# Changing a minibinder against phosphohistidine phosphatase

The target is phosphohistidine phosphatase from Streptosporangiales.

Target sequence: MGRRMSPSTRTLVVVRHAKAGHEPGLSDPERPLTGRGERDAREAGEHIRKLRPALVLASPSVRTRRTAELLGLDAPVEIERDIYEAFPDDLLGLLRRTDPGVGSLVLVGHNPGVHELVASLTGERVDGFPPGAFAVIELAGPWEEAGAGSGRLVRTYHP

Starting binder: LASRRRRRRLLLSGREAYIELALDYIDEYYAEFGPFTLEEILEAAEDYFYDSIVEKAYEEFLRQ

In silico complex, binder last:
């Protein structure tokens, strides 16, 4: 067991995918971002990049994968099937399974799940969590202890 | 539109609970705005419900 390989605090960035369109004939997972959505994702990435995240987890849908891509982060992007249409308890379970060596994580998902995850972790009601928004949360303990009230809301971003 | 959703606090525990809430949302939407397409209700509800849940609730709404 390596000494001090795990960070003492964890940063979580919860991102709702950017604005997506509705087109007849496309299934929900295939819905693409709008032009507005692509611009918003790039702008959100400019803020998130300063946090130097270590890992990005994204839902497999087109809109979440494209959002994660456009964030333009220097971290690996992993596709995590469990994020798609997840409820907050599912997302908490995913956080608890995060490699203990990851100090900062970006999670790209969908409402209502990600909005309610922010509320659950921080105990704060965030009014509105529109497409392309993100919340930065500091967790005091390891990922495996993530749960209701375990994080502090550092900031939010709305496009 | 939001008052009914607050009356029954859901613990985010089940898909069926969300379908019930989405059906309530659709009923209120219809009462306020009249007839609508599936695409219109999907867009209106996107902040609050997953599309698959709205689609299921919409099917139930049409059976009423």
């Amino acid at each position: 067991m390596g000494r001090r390989m795990s960070p003492s605090t964890r940063t979580l960035v919860v991102v709702r995918h950017a604005k997506a369109g509705h087109e007849p004939g496309l299934s929900d997972p295939e819905r693409p971002l709008t032009g507005r959505g692509e611009r918003d994702a790039r702008e959100a990435g400019e803020h998130i990049r300063k946090l130097r995240p270590a890992l990005v987890l994204a839902s497999p849908s087109v809109r979440t994968r494209r959002t994660a891509e456009l964030l333009g982060l220097d971290a690996p992007v992993e596709i995590e099937r469990d994020i798609y249409e997840a409820f907050p308890d599912d997302l908490l379970g995913l956080l608890r399974r995060t490699d203990p060596g990851v100090g900062s994580l970006v999670l790209v998902g969908h409402n209502p799940g990600v909005h309610e995850l922010v509320a659950s972790l921080t105990g704060e009601r965030v009014d509105g969590f529109p497409p392309g928004a993100f919340a930065v949360i500091e967790l005091a303990g390891p990922w495996e202890e993530a749960g209701a009230g375990s994080g502090r809301l550092v900031r939010t971003y709305h496009p | 539109l939001a008052s009914r959703r607050r009356r029954r606090r859901l613990l985010l525990s089940g898909r069926e609970a969300y379908i019930e809430l989405a059906l309530d949302y659709i009923d209120e939407y219809y009462a306020e705005f009249g007839p609508f397409t599936l695409e219109e209700i999907l867009e209106a509800a996107e902040d609050y419900f997953y599309d698959s849940i709205v689609e299921k609730a919409y099917e139930e709404f049409l059976r009423q």

All structures and effects on binding described here are computed predictions, and none has been tested by experiment.

## Design 1: E to D at position 46, Y to K at position 50

The starting binder, our first template, has no reliable placement on the target, so neither its E46 in helix 3 nor its Y50 in the following loop has assignable contacts. Shortening one and making the other positive is predicted to be deleterious. The placement stays uncertain, leaving no contacts to explain why.

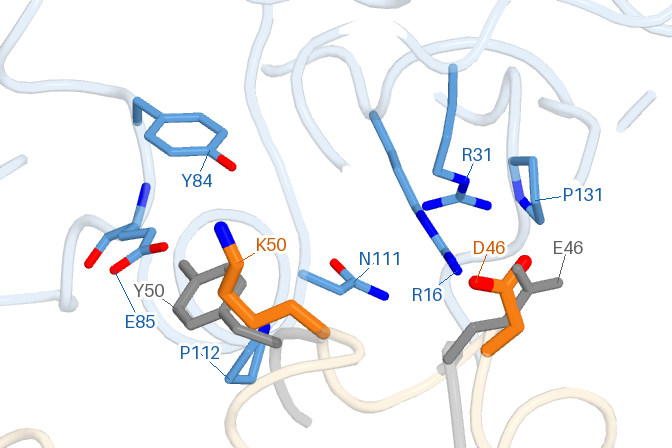
Y to K at position 50 and E to D at position 46 near target R16, E85 and N111, with old side chains gray, new ones orange and target residues blue. These views use one predicted model apiece and draw its polar contacts as dashes; the text follows the consensus of the predictions, so the two can differ.

## Design 2: Y to D at position 50

The binder's Y50, still without defined partners, becomes a small acid. This is predicted to be strongly beneficial, and the design becomes the template.

The binder now has a definite position. Its D50 forms salt bridges with target R16 and R63 and hydrogen bonds with H17, H110 and the backbone of N111. A carboxylate probably suits this arginine and histidine pocket much as a phosphate would.

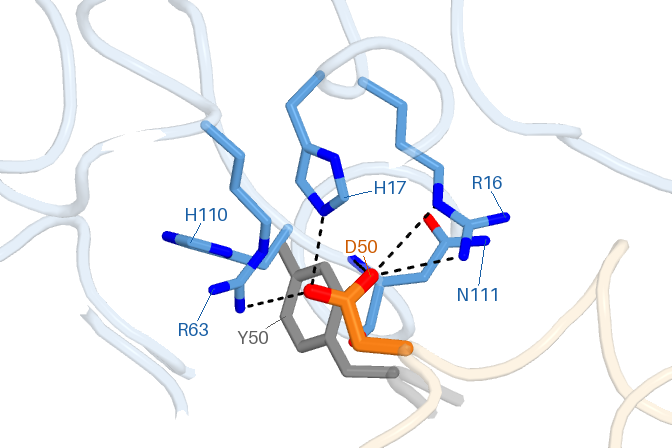
Y to D at position 50 among target R16, H17, R63 and H110, with the old binder laid onto the new pose.

## Design 3: E to M at position 55

In helix 4, binder E55 hydrogen bonds to target H22 and pairs with R31. Methionine here is predicted to be deleterious. It rests against H22 but loses both polar interactions, which suggests that nonpolar contact is a poor substitute for the acid.

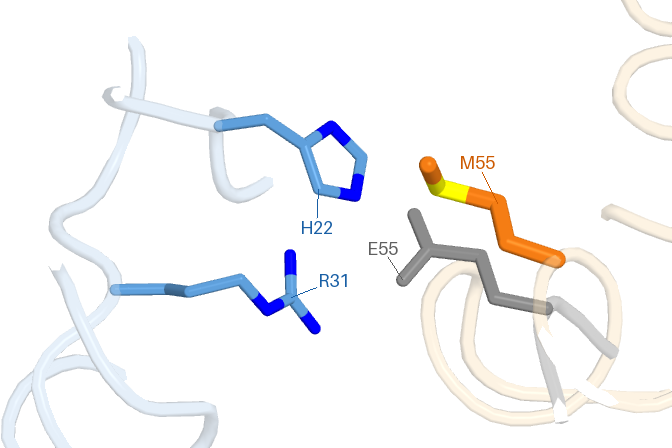
E to M at position 55, beside target H22 and R31.

## Design 4: D to V at position 47

The binder's loop residue D47 lies against target P130, and its backbone hydrogen bonds to N111 and F129. The change to valine is predicted to be neutral, so the template stays. Valine keeps these contacts and adds target G128, while binder Y48 loses G128 and binder D51 gains a salt bridge to target R31. The backbone seems to do the work here.

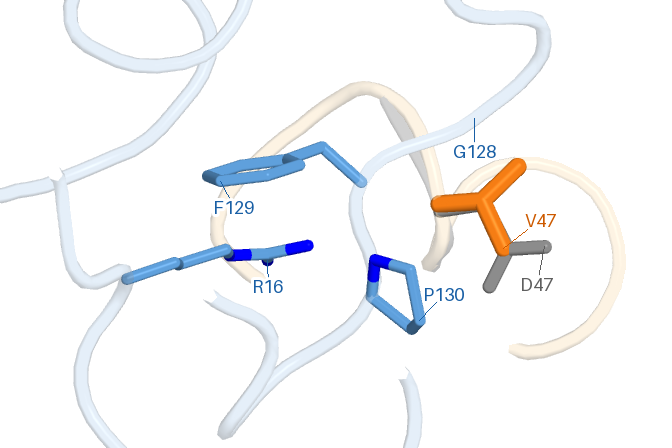
D to V at position 47, with target G128, F129 and P130.

## Design 5: Y to N at position 18, D to E at position 47

Binder Y18, in helix 2, contacts target F87, P112 and G113 and hydrogen bonds to E116 and the A86 backbone. Shrinking it, while lengthening binder D47 beside target P130, is predicted to be neutral.

The new N18 bonds to the backbones of target E85 and A86 and retains P112, but loses F87, G113 and E116. Position 47 keeps its contacts. Elsewhere, binder D51 pairs with target R31 and binder S52 bonds to target E85, so polar gains may offset the lost packing.

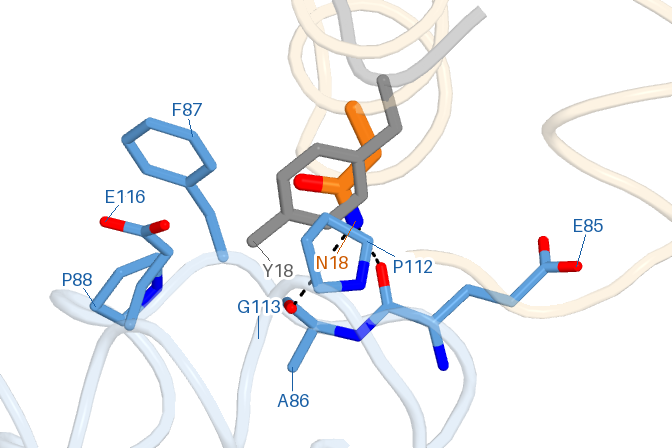
Y to N at position 18, with target E85, A86, F87 and P112.

## Design 6: D to G at position 47, D to L at position 50

This design removes binder D47, which lies on target P130, and binder D50, which pairs with target R16 and R63. The combination is predicted to be strongly deleterious, and the binder no longer docks convincingly. Leucine cannot balance the pocket's charge, the likeliest cause, though glycine may also loosen the loop.

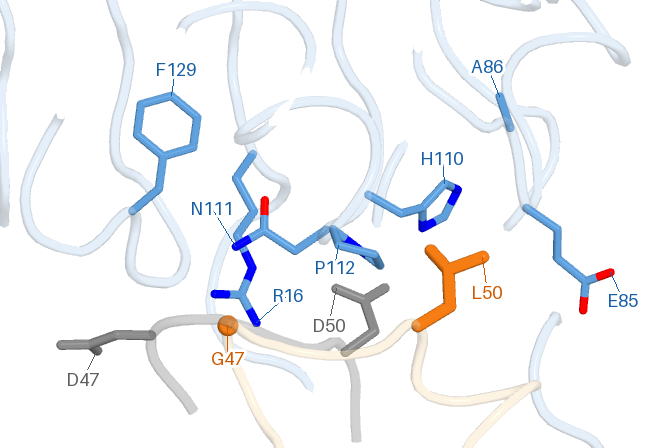
D to L at position 50 and D to G at position 47, with target R16, H110 and F129.

## Design 7: Y to N at position 48

Binder Y48 sits against target H115 and G128, with its backbone bonded to N111. Replacing it with asparagine is predicted to be deleterious. The backbone bond survives but the packing disappears, probably because the smaller side chain cannot cover the surface that the ring does.

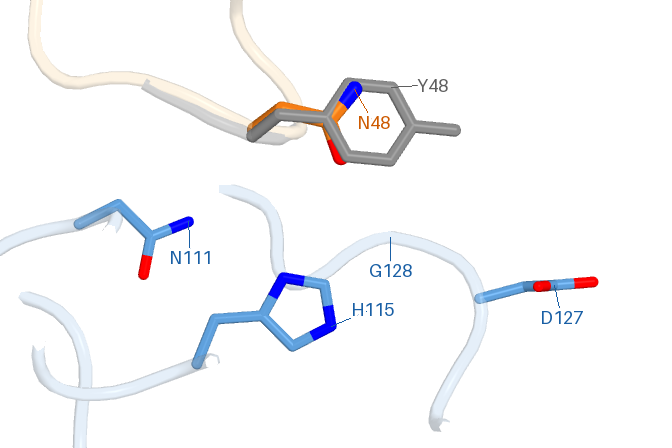
Y to N at position 48, near target N111, H115 and G128.

## Design 8: D to P at position 50, D to E at position 51

In the template, D50 fills the basic pocket and D51 touches and hydrogen bonds to target H22. Changing them to proline and glutamate is predicted to be strongly deleterious, and no dependable binding mode remains. Proline lacks both the charge and a backbone NH, making it the main suspect, although the longer acid is not tested separately.

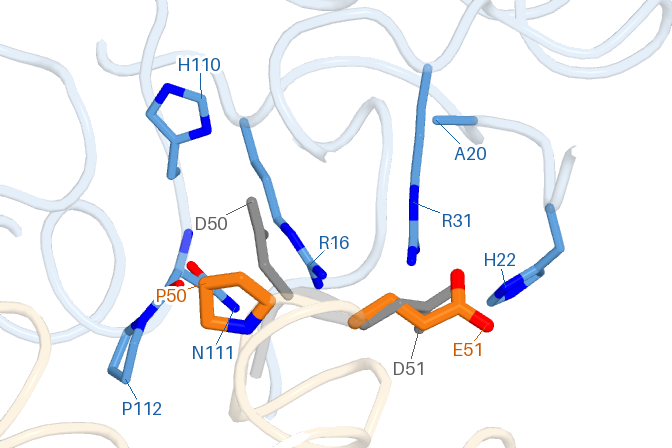
D to P at position 50 and D to E at position 51 near target R16, H22 and H110, with the variant laid onto the template's pose.

## Design 9: R to L at position 9, D to Y at position 50

Binder R9, in helix 1, only grazes target F87. It becomes leucine, while binder D50, the partner of target R16 and R63, reverts to tyrosine. Together they are predicted to be strongly deleterious.

The binder shifts, and its L9 finds no lasting contact. Its Y50 lies against target E85, A86, H110, N111 and P112 without the salt bridges, helix 2 loses contacts, and binder D51 gains target R31 but nears the like-charged D28. Broad aromatic contact apparently cannot replace the pocket's charge pairing.

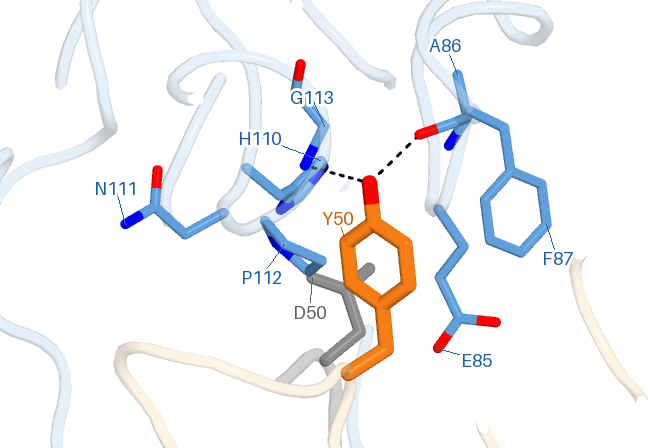
D to Y at position 50 near target E85, A86, H110 and P112, with the old binder laid onto the new pose.

## Design 10: E to R at position 46, F to W at position 49

Binder E46 forms a salt bridge with target K19 and touches P131, while binder F49 rests on target P112. Reversing the charge and enlarging the ring is predicted to be deleterious.

Both positions keep their backbone bonds to target R16, and tryptophan still meets P112. Arginine loses K19 and P131, a plausible cause, but binder Y18 also loses target G113, and the larger ring may contribute.

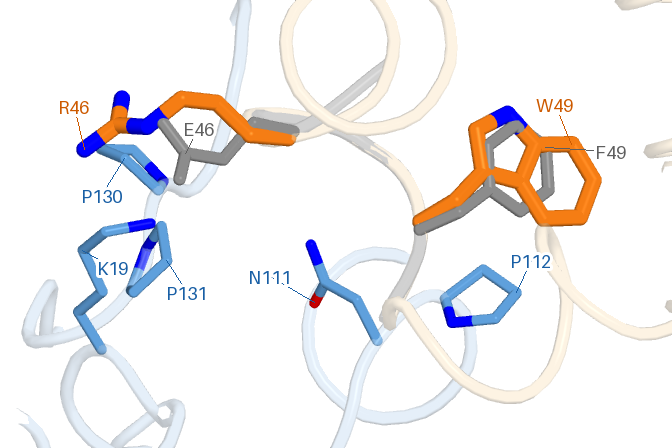
E to R at position 46 and F to W at position 49, with target K19, P112 and P131.

## Design 11: D to K at position 47

Here the charge is reversed at binder D47, which touches target P130 and bonds through its backbone to N111 and F129. The effect is predicted to be neutral. Lysine preserves those contacts and adds target G128. Since acidic, nonpolar and basic residues fare alike, side-chain charge appears unimportant here.

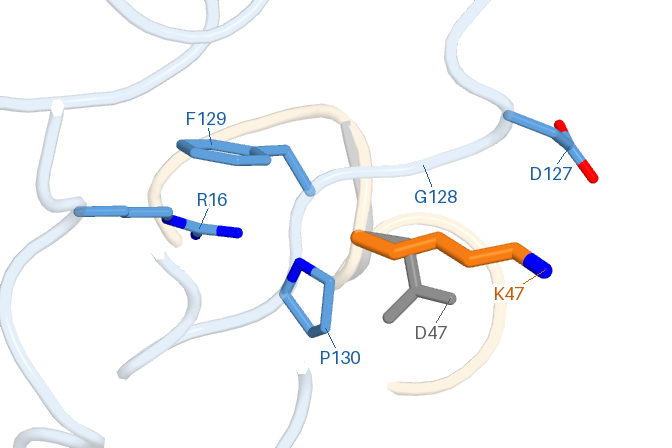
D to K at position 47, beside target G128, F129 and P130.

## Design 12: Y to W at position 18, S to G at position 52

Binder Y18 lies on target F87, P112 and G113 and bonds to E116, while binder S52 bonds to target D28. Enlarging the ring and removing the serine side chain is predicted to be beneficial, and both changes enter the template.

The new W18 gives up the E116 bond but extends its packing to target P88 and bonds to the backbones of both E85 and A86. Binder G52 only brushes target D28 and R31. Wider ring coverage is an appealing explanation, but neither change can be credited alone.

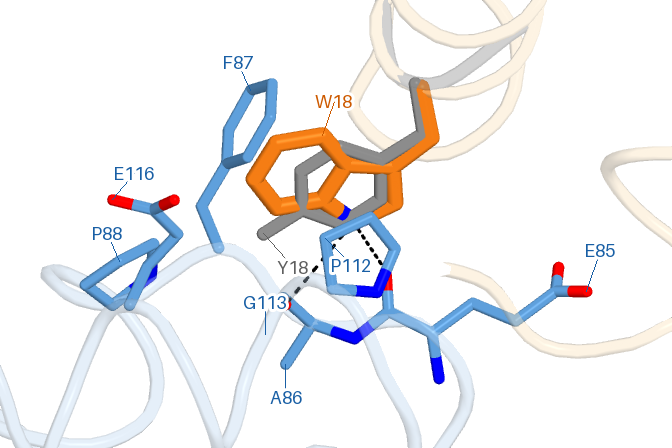
Y to W at position 18, with target E85, F87, P88 and P112.

## Design 13: F to H at position 49, D to F at position 50

Histidine replaces binder F49 on target P112, and phenylalanine replaces binder D50 in the basic pocket. This pair is predicted to be strongly deleterious, leaving the binder without a credible placement. Losing the carboxylate again probably dominates, obscuring any effect of histidine.

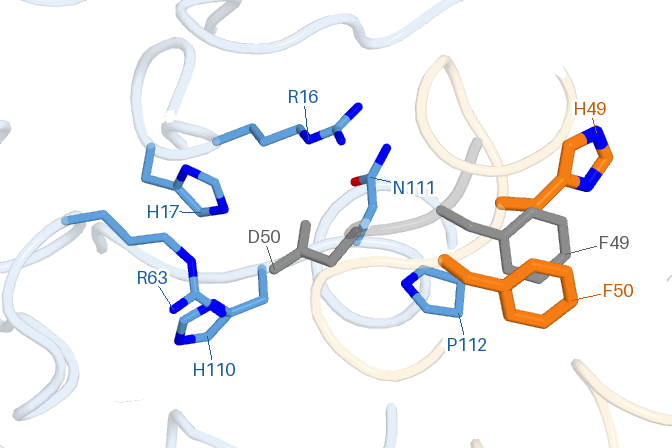
D to F at position 50 and F to H at position 49, with target R16, R63 and P112.

## Design 14: E to R at position 46, D to E at position 47

Binder E46, paired with target K19, turns positive, and binder D47, against target G128 and P130, grows longer. The result is predicted to be deleterious.

The new R46 keeps target P131 but puts a positive charge near K19. Binder E47 loses target G128, and binder Y48 loses target G128 and D127. Because position 47 has been tolerant, and both arginine designs lose the K19 bridge, charge reversal is the likelier cause.

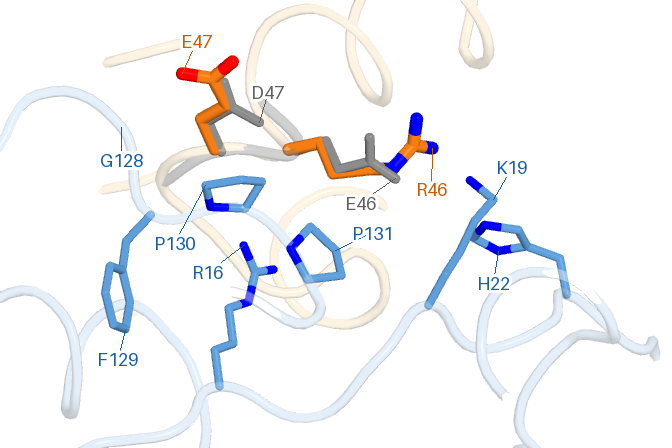
D to E at position 47 and E to R at position 46, with target K19, P130 and P131.

## Design 15: S to T at position 13, R to P at position 15

Binder S13 lightly touches target F87, and binder R15, early in helix 2, forms a salt bridge with target E85. Threonine and proline in their places are predicted to be neutral and are not kept. Threonine still skims F87, proline touches E85 without charge pairing, and binder D47 loses target G128. This salt bridge seems dispensable.

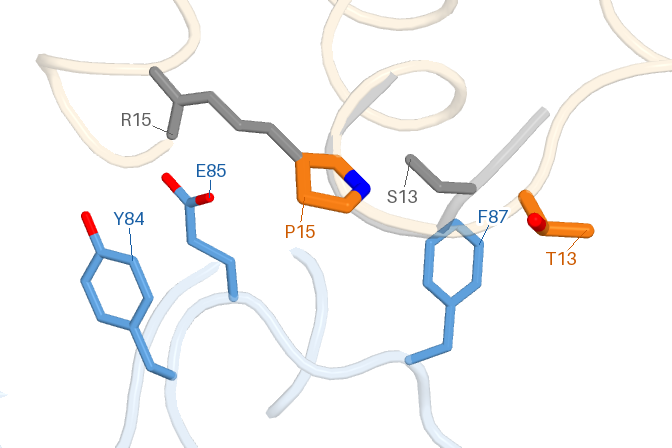
R to P at position 15 and S to T at position 13, near target Y84, E85 and F87.

## Design 16: S to Y at position 13, E to L at position 46

Binder S13, at the edge of target F87, becomes aromatic, and binder E46, beside target K19 and P131, becomes nonpolar. These changes are predicted to be strongly deleterious, and the binder's position becomes uncertain. Losing the K19 bridge may contribute, but the arginine designs lose it at less cost, so leucine itself or the bulky tyrosine may add a penalty.

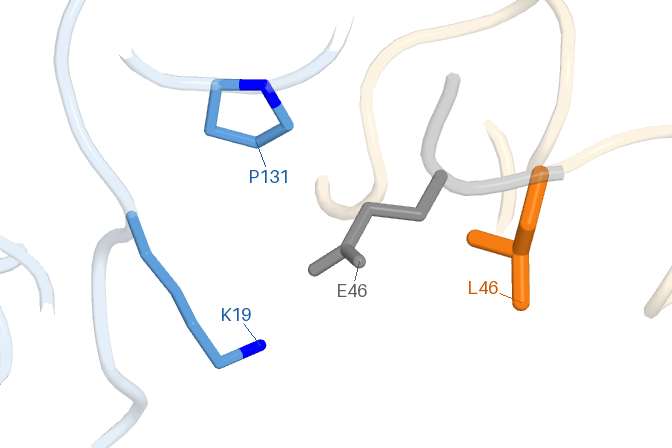
E to L at position 46, with target K19 and P131.

## Design 17: G to P at position 14, L to K at position 21

In helix 2, binder G14 makes only glancing contact with target E85 and F87, and binder L21 has no consistent partner. Introducing proline and lysine is predicted to be beneficial, and both are kept.

Proline packs against target F87, lysine forms a salt bridge with target E116, and binder W18 now touches E116 too. Proline may also steady the start of the helix, but the contributions cannot be separated.

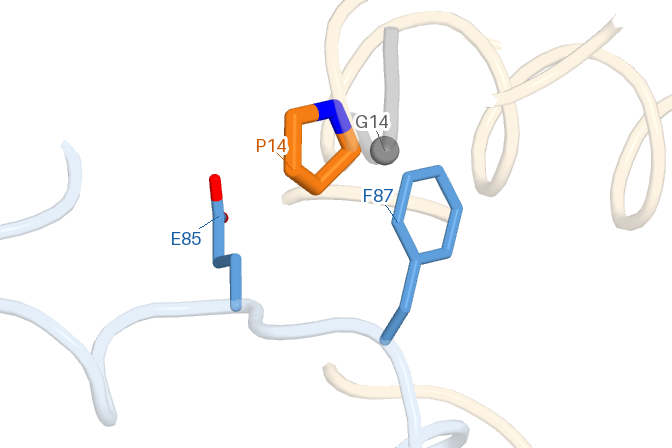
G to P at position 14, beside target E85 and F87.

## The resulting binder

Design 17 is the best overall, with a confidently modeled interface and a large predicted improvement over the start. It carries G to P at position 14, Y to W at position 18, L to K at position 21, Y to D at position 50 and S to G at position 52.

Final binder: LASRRRRRRLLLSPREAWIEKALDYIDEYYAEFGPFTLEEILEAAEDYFDDGIVEKAYEEFLRQ

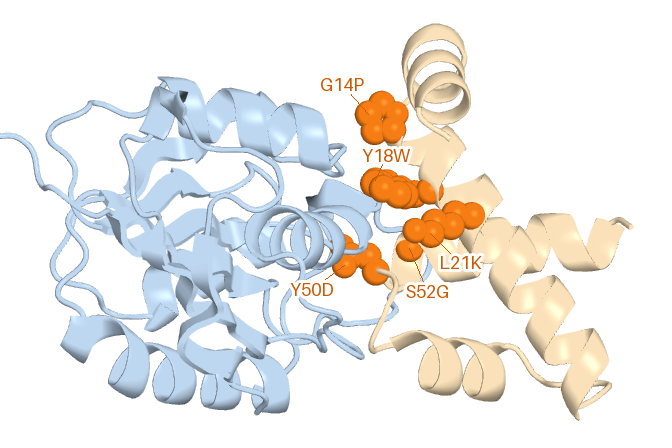
The whole final complex, with the target pale blue, the binder pale orange and side chains that differ from the start as orange spheres.

## What this target wants from a binder

Above all, the predictions favor aspartate at binder position 50, facing target R16, H17, R63 and H110. Binder positions 46 to 50 support it with backbone bonds to target R16, N111 and F129. Position 47 accepts varied side chains, whereas position 48 does better with a tyrosine ring against target H115 and G128. Glutamate is favored at position 55, opposite target R31, and probably at position 46, opposite target K19.

On helix 2, the predictions favor tryptophan at position 18 across target F87, P88 and P112, proline at position 14 against F87, and lysine at position 21 beside E116. These, like glycine at position 52, are supported only as parts of paired changes.

The main thing to avoid is an uncharged or positive residue at position 50. The predictions also argue against trading the ring at position 48 for a small polar group, removing the charge at position 55 or, less certainly, giving up the acid at position 46.